The starting design is a 118-residue nanobody that sits against a largely helical patch of its target, an ABC transporter ATP-binding protein. All structures and binding outcomes here come from computation, and none is measured in the laboratory.

Target sequence: MDYSQSTYWIGGKTGLGFLEAIEKLKEALKTEGFGVLCDVDVQTLLKSKLGLDTSPYQILGTCNPQLSHQALDFEHDLGVLLPCNFIVYQKDEEIWIKAIDPVKMLSVVENPALDPISAQVKKKIEGVFSRIP

Starting design: QVQLVESGGGLVQAGGSLRLSCAASGSDFSRYAIGWYRQAPGKQRDFLAVIGTLGSTAYADSVKGRFTISRDNAKNTAYLQMNSLKVEDTAVYYCAARDTIRGGEIYWGQGTQVTVSS

This is the structural model for those sequences.
């Protein structure tokens, strides 16, 4: 994968097709202990609800139960920021896979006790991306 | 409002052990996540360890395996067991409390000095 990042996401471009990228991402997530809790087909949703023709776009809500339990034990309200979202989309014949940067996400809480957890989640997400061509 | 008082600091030789206590009053201790931080002169305050209301713990890499955080809700007290102390562990150690239900600011104790001699 052609790795890159921004102010709030990490990820990159893949050579896989759109559906193949989603299936590979789900496989890679499982190896790092993430479950997929929700799977939103935005293209189909926008067509269904608004009659709009849009490009393929998927949102995956993911959770590592051990890390989520620890985080909620330190900060009970953290569920307003969870789960950790991944996106897969097609633009200009390119397929992109991106995740929320968990360090940025949890930094809005301004609680340094979350730093070890955010670092661990980010390391696991980097491991997920390392398994995607 | 929770109030925190640290104790148990002092002078210890490198390789030694020390146990810090954080006594809480003025609020329901059981709803707070409790943390330990330290600040050496001229440096910013560093996170060391946290214990949640259900007993989950997390540690900064610099102290993992050497320091252990625990809590006793019946005594409204949290502890930091510090083993294998090094000179670079010399700092003022602070207990901190975060209300896990209402959120808000972190409450700090006054600090206790730990000095590790070679």
């Amino acid at each position: 994968m052609d790795y890159s990042q921004s102010t709030y996401w990490i990820g990159g471009k893949t050579g896989l097709g759109f559906l193949e990228a989603i299936e590979k991402l789900k496989e890679a997530l499982k190896t790092e202990g993430f479950g997929v809790l929700c799977d939103v087909d935005v293209q189909t949703l926008l067509k269904s609800k608004l009659g709009l023709d849009t490009s393929p776009y998927q949102i995956l809500g993911t959770c590592n139960p051990q890390l989520s339990h620890q985080a909620l034990d330190f900060e009970h309200d953290l569920g307003v920021l969870l789960p950790c979202n991944f996106i897969v989309y097609q633009k200009d014949e390119e397929i992109w896979i991106k995740a929320i940067d968990p360090v940025k996400m949890l930094s809005v809480v301004e609680n340094p006790a979350l730093d070890p957890i955010s670092a661990q989640v980010k390391k696991k997400i980097e491991g997920v991306f390392s398994r995607i061509p | 409002q929770v109030q925190l008082v640290e104790s148990g600091g002092g002078l210890v030789q490198a390789g030694g052990s020390l146990r810090l206590s954080c006594a809480a009053s003025g609020s329901d201790f059981s709803r707070y996540a409790i943390g330990w931080y330290r600040q050496a002169p001229g440096k910013q305050r560093d996170f060391l360890a946290v214990i949640g209301t259900l007993g989950s713990t997390a540690y900064a890499d610099s102290v993992k395996g050497r320091f252990t955080i625990s809590r006793d809700n019946a005594k409204n007290t949290a502890y930091l067991q510090m083993n294998s102390l090094k000179v670079e562990d010399t700092a003022v150690y602070y207990c901190a409390a975060r209300d896990t239900i209402r959120g808000g600011e972190i409450y700090w104790g006054q600090g206790t000095q730990v000095t590790v001699s070679s």

Residues are numbered sequentially along each chain, not by an antibody scheme. In the binder's CDR2 loop, Thr53, Leu54, Gly55 and Ser56 all hydrogen-bond to the target's Asp73. The binder's Ala33, Val50, Ser56 and Ala58 surround the target's Phe74, while framework residues Tyr37 and Phe47 rest on the target's Pro112. From CDR3, Arg98 forms a salt bridge with the target's Glu75, and Ile101 lies against the target's His76.

Every change is made in the binder. Each candidate is built from and compared with the reference, the best design so far, which at first is the starting design.

What happens with Y59W/R98Q, in CDR2 and CDR3?

Result: By the model, this candidate is much less likely to bind, and it has no reliable pose. In the reference, Tyr59 only grazes the target's Pro116, whereas Arg98 pairs with the target's Glu75 and packs against its Asn111. Neutral glutamine cannot form that salt bridge, a plausible cause, though the bulkier Trp59 may contribute.

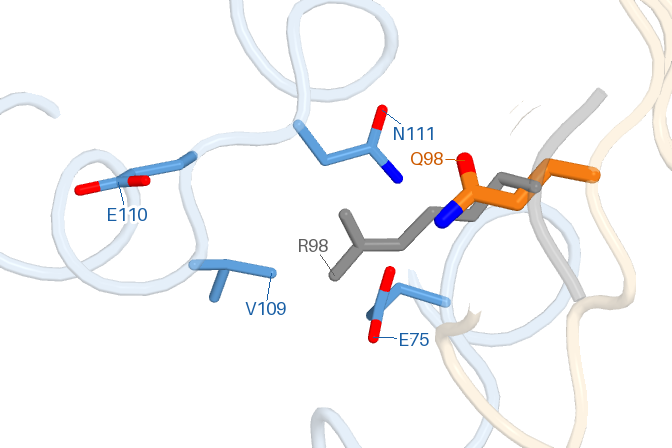
R98Q near the target's Glu75, Val109, Glu110 and Asn111, with the old side chain gray, the new one orange and target residues blue. Each close-up shows one of several predicted models, with close polar atoms joined by dashes; a bond that most other predictions lack is treated as absent in the text.

How does A33G/T53L, in CDR1 and CDR2, compare?

Result: The model rates it less likely to bind. Glycine lacks the methyl group that Ala33 sets against the target's Phe74, and that contact goes. Leu53 keeps the backbone hydrogen bond to the target's Asp73 but loses the one from threonine's hydroxyl. Neither loss can be singled out as the cause.

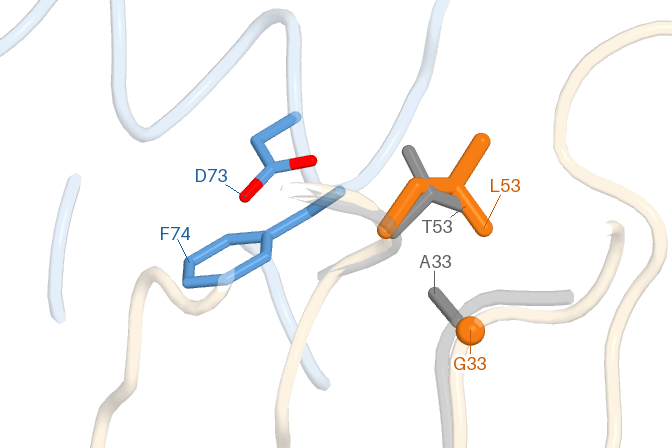
A33G and T53L beside the target's Asp73 and Phe74.

What follows from V50I/G52K, both in CDR2?

Result: Binding becomes much less likely in the model, which cannot place the nanobody with confidence. In the reference, Val50 packs against the target's Phe74 and Ala113, and Gly52 brushes its Asp73 and Phe74. Isoleucine adds just one carbon, while lysine puts a long, charged chain where there was none, so crowding at 52 is a reasonable but unproven explanation.

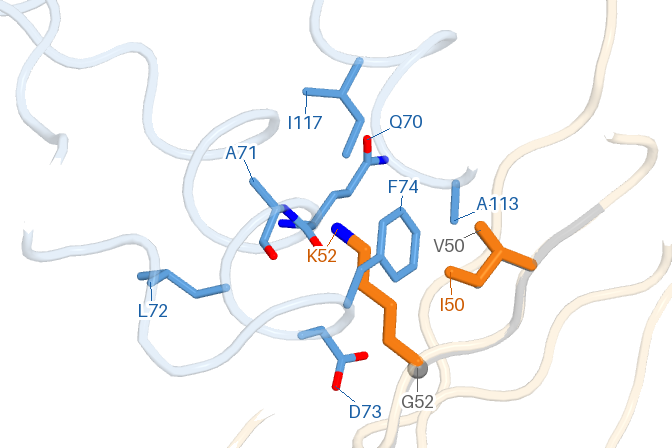
V50I and G52K laid onto the earlier design's pose, near the target's Asp73, Phe74 and Ala113.

What is the effect of I51N/T57I in CDR2?

Result: The pair leaves the design less likely to bind, by the model. Asn51 loses isoleucine's faint contact with the target's Phe74. Ile57 still grazes that ring but no longer reaches the target's Gln70. Such marginal contacts explain little. Position 51 usually faces a nanobody's core, so a polar residue there may unsettle the loop.

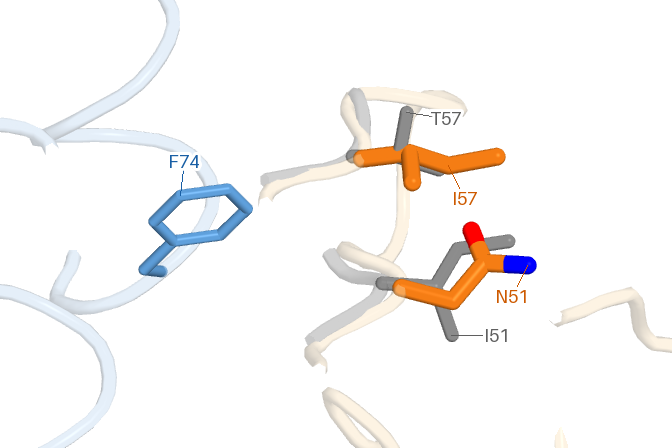
I51N and T57I near the target's Phe74.

How does CDR2 fare with V50W/L54R?

Result: This candidate is predicted to be less likely to bind, and its pose is uncertain. Tryptophan may be too large for the space Val50 fills between the target's Phe74 and Ala113. Arginine replaces a leucine that packs on the target's Asp73 and bonds to it through the backbone. Whatever attraction its positive charge offers, the pair brings no gain.

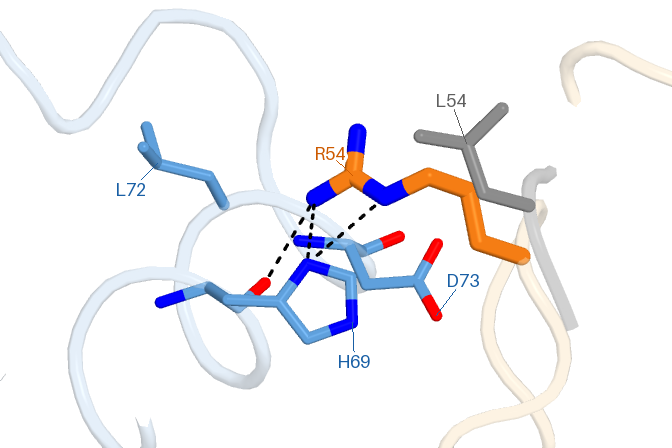
L54R near the target's His69, Leu72 and Asp73.

What does L54M/S56K do in the same loop?

Result: The model finds it much less likely to bind and settles on no dependable pose. Methionine is a mild substitute for Leu54 beside the target's Asp73. Ser56, however, hydrogen-bonds to the target's His69 and Asp73 while nestling against its Gln70 and Phe74. Lysine may be a poor substitute for that compact hydroxyl, although the two changes are not separated.

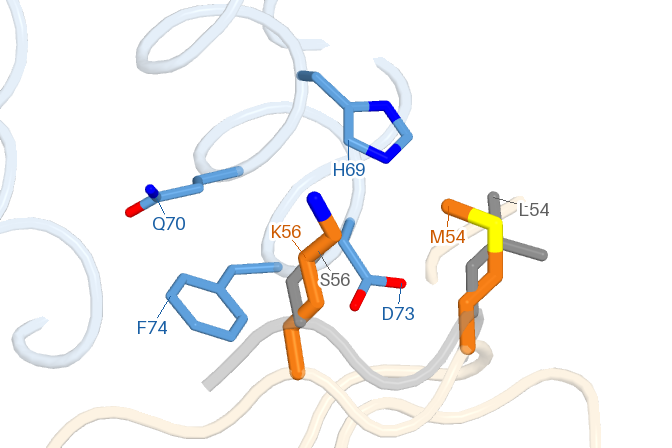
L54M and S56K with the target's His69, Gln70, Asp73 and Phe74.

Where does T53P/R102H, in CDR2 and CDR3, leave the design?

Result: It is more likely to bind, by the model, and becomes the reference. Pro53 gives up both of threonine's hydrogen bonds to the target's Asp73 and packs against it instead, so those bonds are evidently dispensable. Neither arginine nor histidine at 102 makes a lasting contact, but the binder's Thr100 now rests on the target's Phe74. Proline may stiffen CDR2 in a useful shape, or histidine may shift CDR3.

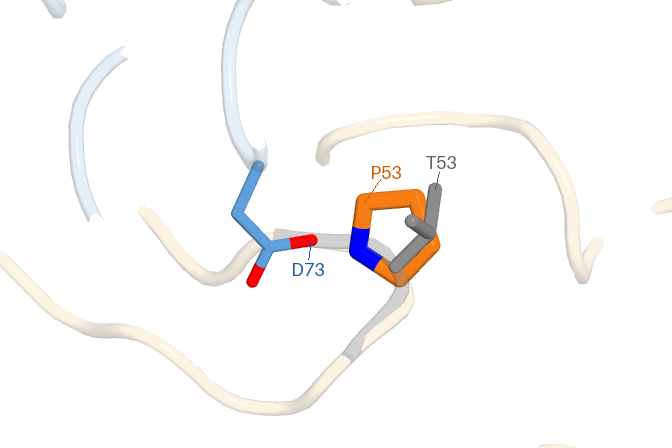
T53P beside the target's Asp73.

What comes of I51P/L54N in CDR2?

Result: Modelled binding is much less likely, with no trustworthy pose. In the reference, Ile51 only skims the target's Phe74, while Leu54 packs on its Asp73 and makes a backbone hydrogen bond there. Proline at 51 could distort the strand leading into the loop, since it restricts the backbone and lacks an amide hydrogen. This pair alone cannot clear Asn54.

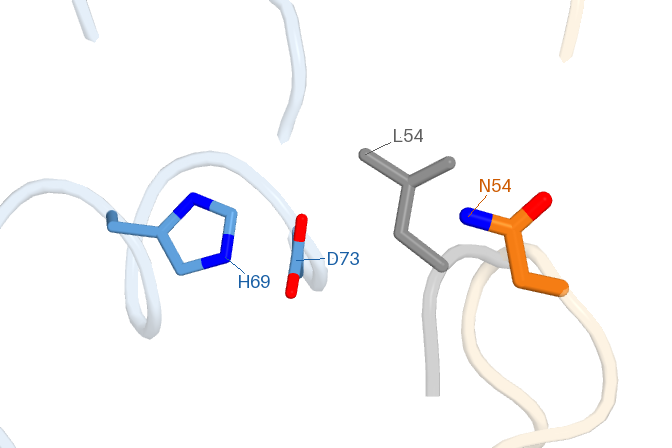
L54N near the target's His69 and Asp73.

How does S30R/T100V, in CDR1 and CDR3, measure up?

Result: The candidate is about as likely to bind as the reference, by the model, and is not kept. Position 30 makes no consistent contact as serine or arginine. Val100, similar in shape to threonine, preserves both the packing on the target's Phe74 and a backbone-to-backbone hydrogen bond with its His76. The hydroxyl at 100 therefore seems unnecessary.

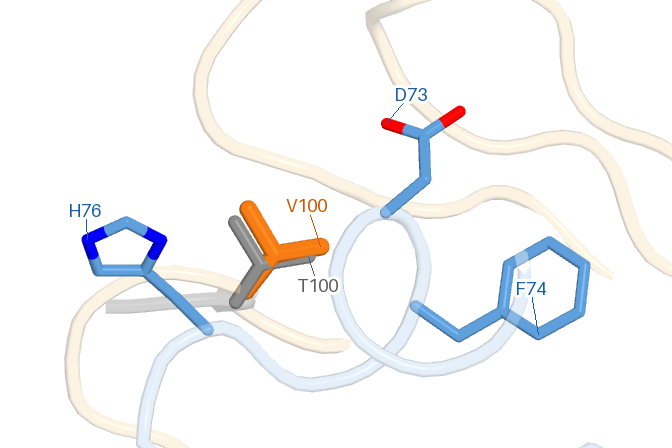
T100V with the target's Asp73, Phe74 and His76.

What about L54N/T57V in CDR2?

Result: The modelled likelihood of binding is essentially unchanged, and the reference stays. Asn54 keeps leucine's contacts with the target's Asp73 and adds a side-chain hydrogen bond, with no net benefit. Val57, like threonine, only brushes the target's Gln70 and Phe74. Since Asn54 is tolerated here, Pro51 is the likelier source of the drop with I51P/L54N.

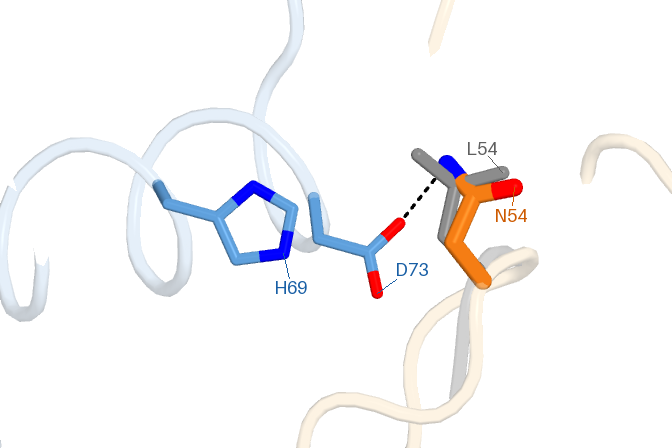
L54N alongside the target's His69 and Asp73.

What happens when CDR2 takes V50I/P53Y?

Result: By the model, the design is less likely to bind. Ile50 keeps valine's contacts with the target's Phe74 and Ala113. Tyr53 still packs on the target's Asp73 and adds hydrogen bonds to its Asp73 and His76. The binder's Ala33 and Arg98 also gain packing, on Phe74 and Glu75 respectively. However, the binder's Tyr37 leaves the target's Pro112, and Thr100 loses its hold on the target's Phe74 and His76. The larger side chains may shift the nanobody at a cost the new bonds do not repay.

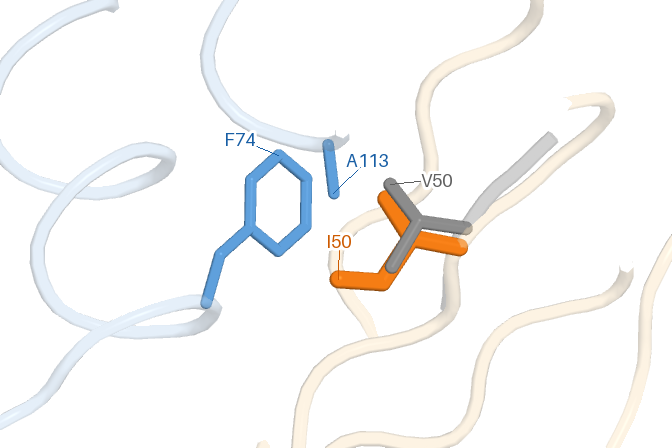
V50I with the target's Phe74 and Ala113.

How does the design respond to L54S/R98I, in CDR2 and CDR3?

Result: It is much less likely to bind in the model's estimate. Ser54 trades packing on the target's Asp73 for an extra hydrogen bond. Ile98 loses the salt bridge to the target's Glu75 and the contact with its Asn111, touching its Ala113 instead. The binder's Phe47 lets go of the target's Pro112 and Ala113. New contacts from the binder's His102 and Ile106, to the target's Asp77 and Pro112 respectively, do not compensate. Both candidates lacking Arg98 fall steeply, which suggests the salt bridge matters.

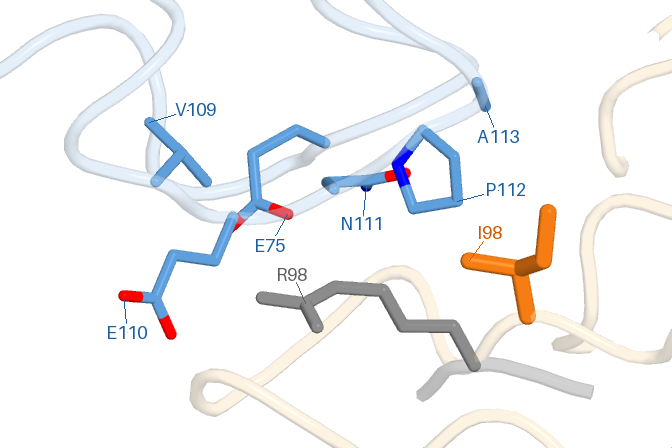
R98I near the target's Glu75, Asn111, Pro112 and Ala113.

What is the outcome of S56K/T100H, in CDR2 and CDR3?

Result: The model judges binding much less likely and offers no firm pose. Lysine removes the serine hydroxyl that bonds to the target's Asp73. Histidine brings a larger ring to where Thr100 fits against the target's Phe74 and His76. Two small residues flanking Phe74 grow at once, and either could be responsible.

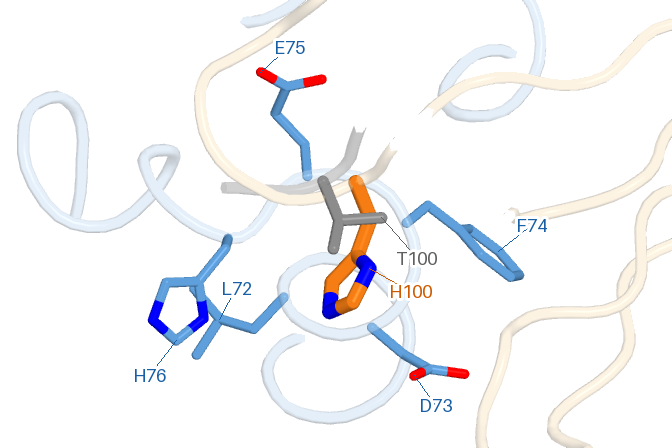
T100H near the target's Asp73, Phe74, Glu75 and His76.

What does the neighbouring CDR2 pair L54Q/G55F bring?

Result: This candidate is more likely to bind, according to the model, and takes over as the reference. Both positions keep their backbone hydrogen bonds to the target's Asp73, and Gln54 packs there as leucine did. Phe55 gains no steady side-chain contact. The one addition is in CDR3, where His102 makes a backbone hydrogen bond to the target's Asp77. The local contacts do not explain the gain, and neither change can take sole credit.

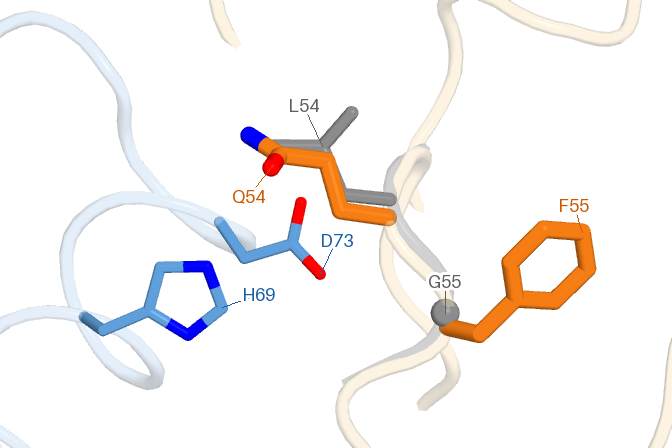
L54Q and G55F beside the target's His69 and Asp73.

How does S56K/T100V, in CDR2 and CDR3, compare?

Result: Binding is less likely, by the model. Val100 retains threonine's contacts. Lys56 keeps serine's packing and backbone bond and also reaches the target's His69, but it loses the side-chain hydrogen bond to Asp73. The binder's His102 also loses its bond to the target's Asp77. Because Val100 appeared harmless earlier and every candidate with Lys56 falls behind, lysine is the probable cause.

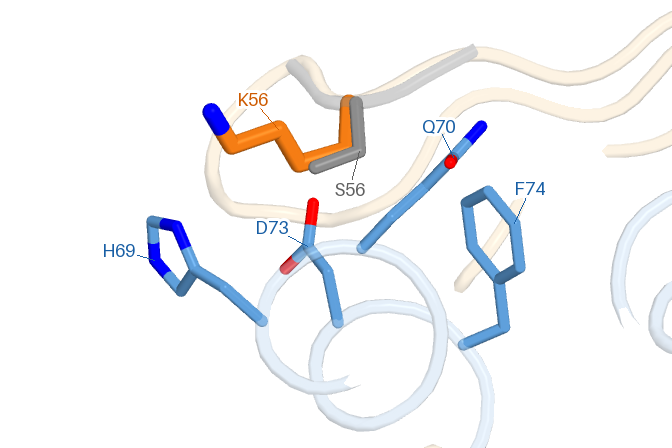
S56K with the target's His69, Gln70, Asp73 and Phe74.

The best design overall carries T53P/L54Q/G55F/R102H. By the model, it is much more likely to bind than the starting design, though its predicted interface is only moderately certain.

Final design: QVQLVESGGGLVQAGGSLRLSCAASGSDFSRYAIGWYRQAPGKQRDFLAVIGPQFSTAYADSVKGRFTISRDNAKNTAYLQMNSLKVEDTAVYYCAARDTIHGGEIYWGQGTQVTVSS

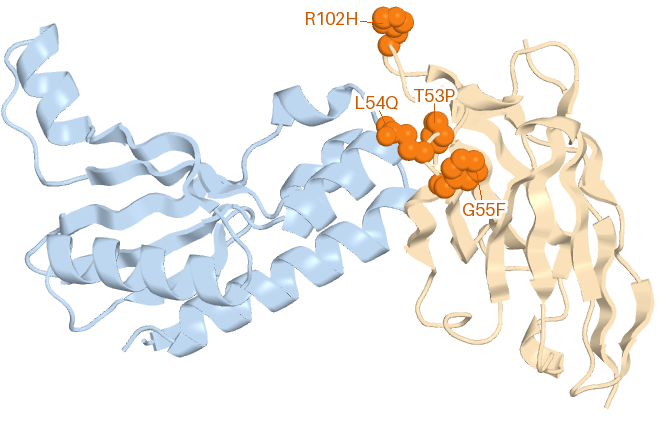
The final complex, with the target pale blue, the binder pale orange and the side chains that differ from the start as orange spheres.

The predictions favor a binder that wraps the target's Asp73 with the backbone of positions 54 to 56, together with a serine hydroxyl at 56. Proline suits 53, and the best design has glutamine at 54, phenylalanine at 55 and histidine at 102. Around the target's Phe74, they favor compact residues: Val50, Ala58, and threonine or valine at 100. They also favor Arg98 opposite the target's Glu75, CDR3 backbone bonds to its His76 and Asp77, and aromatic Tyr37 and Phe47 on the surface around its Pro112.

Because all changes come in pairs, the cautions are inferences. The predictions argue against replacing Arg98, putting lysine at 56, adding bulk at 50, 52 or 100, and swapping Ile51 for asparagine or proline. Extra hydrogen bonds alone do not reliably help, and the model appears to prefer designs that hold Asp73, Phe74, Glu75 and Pro112 together.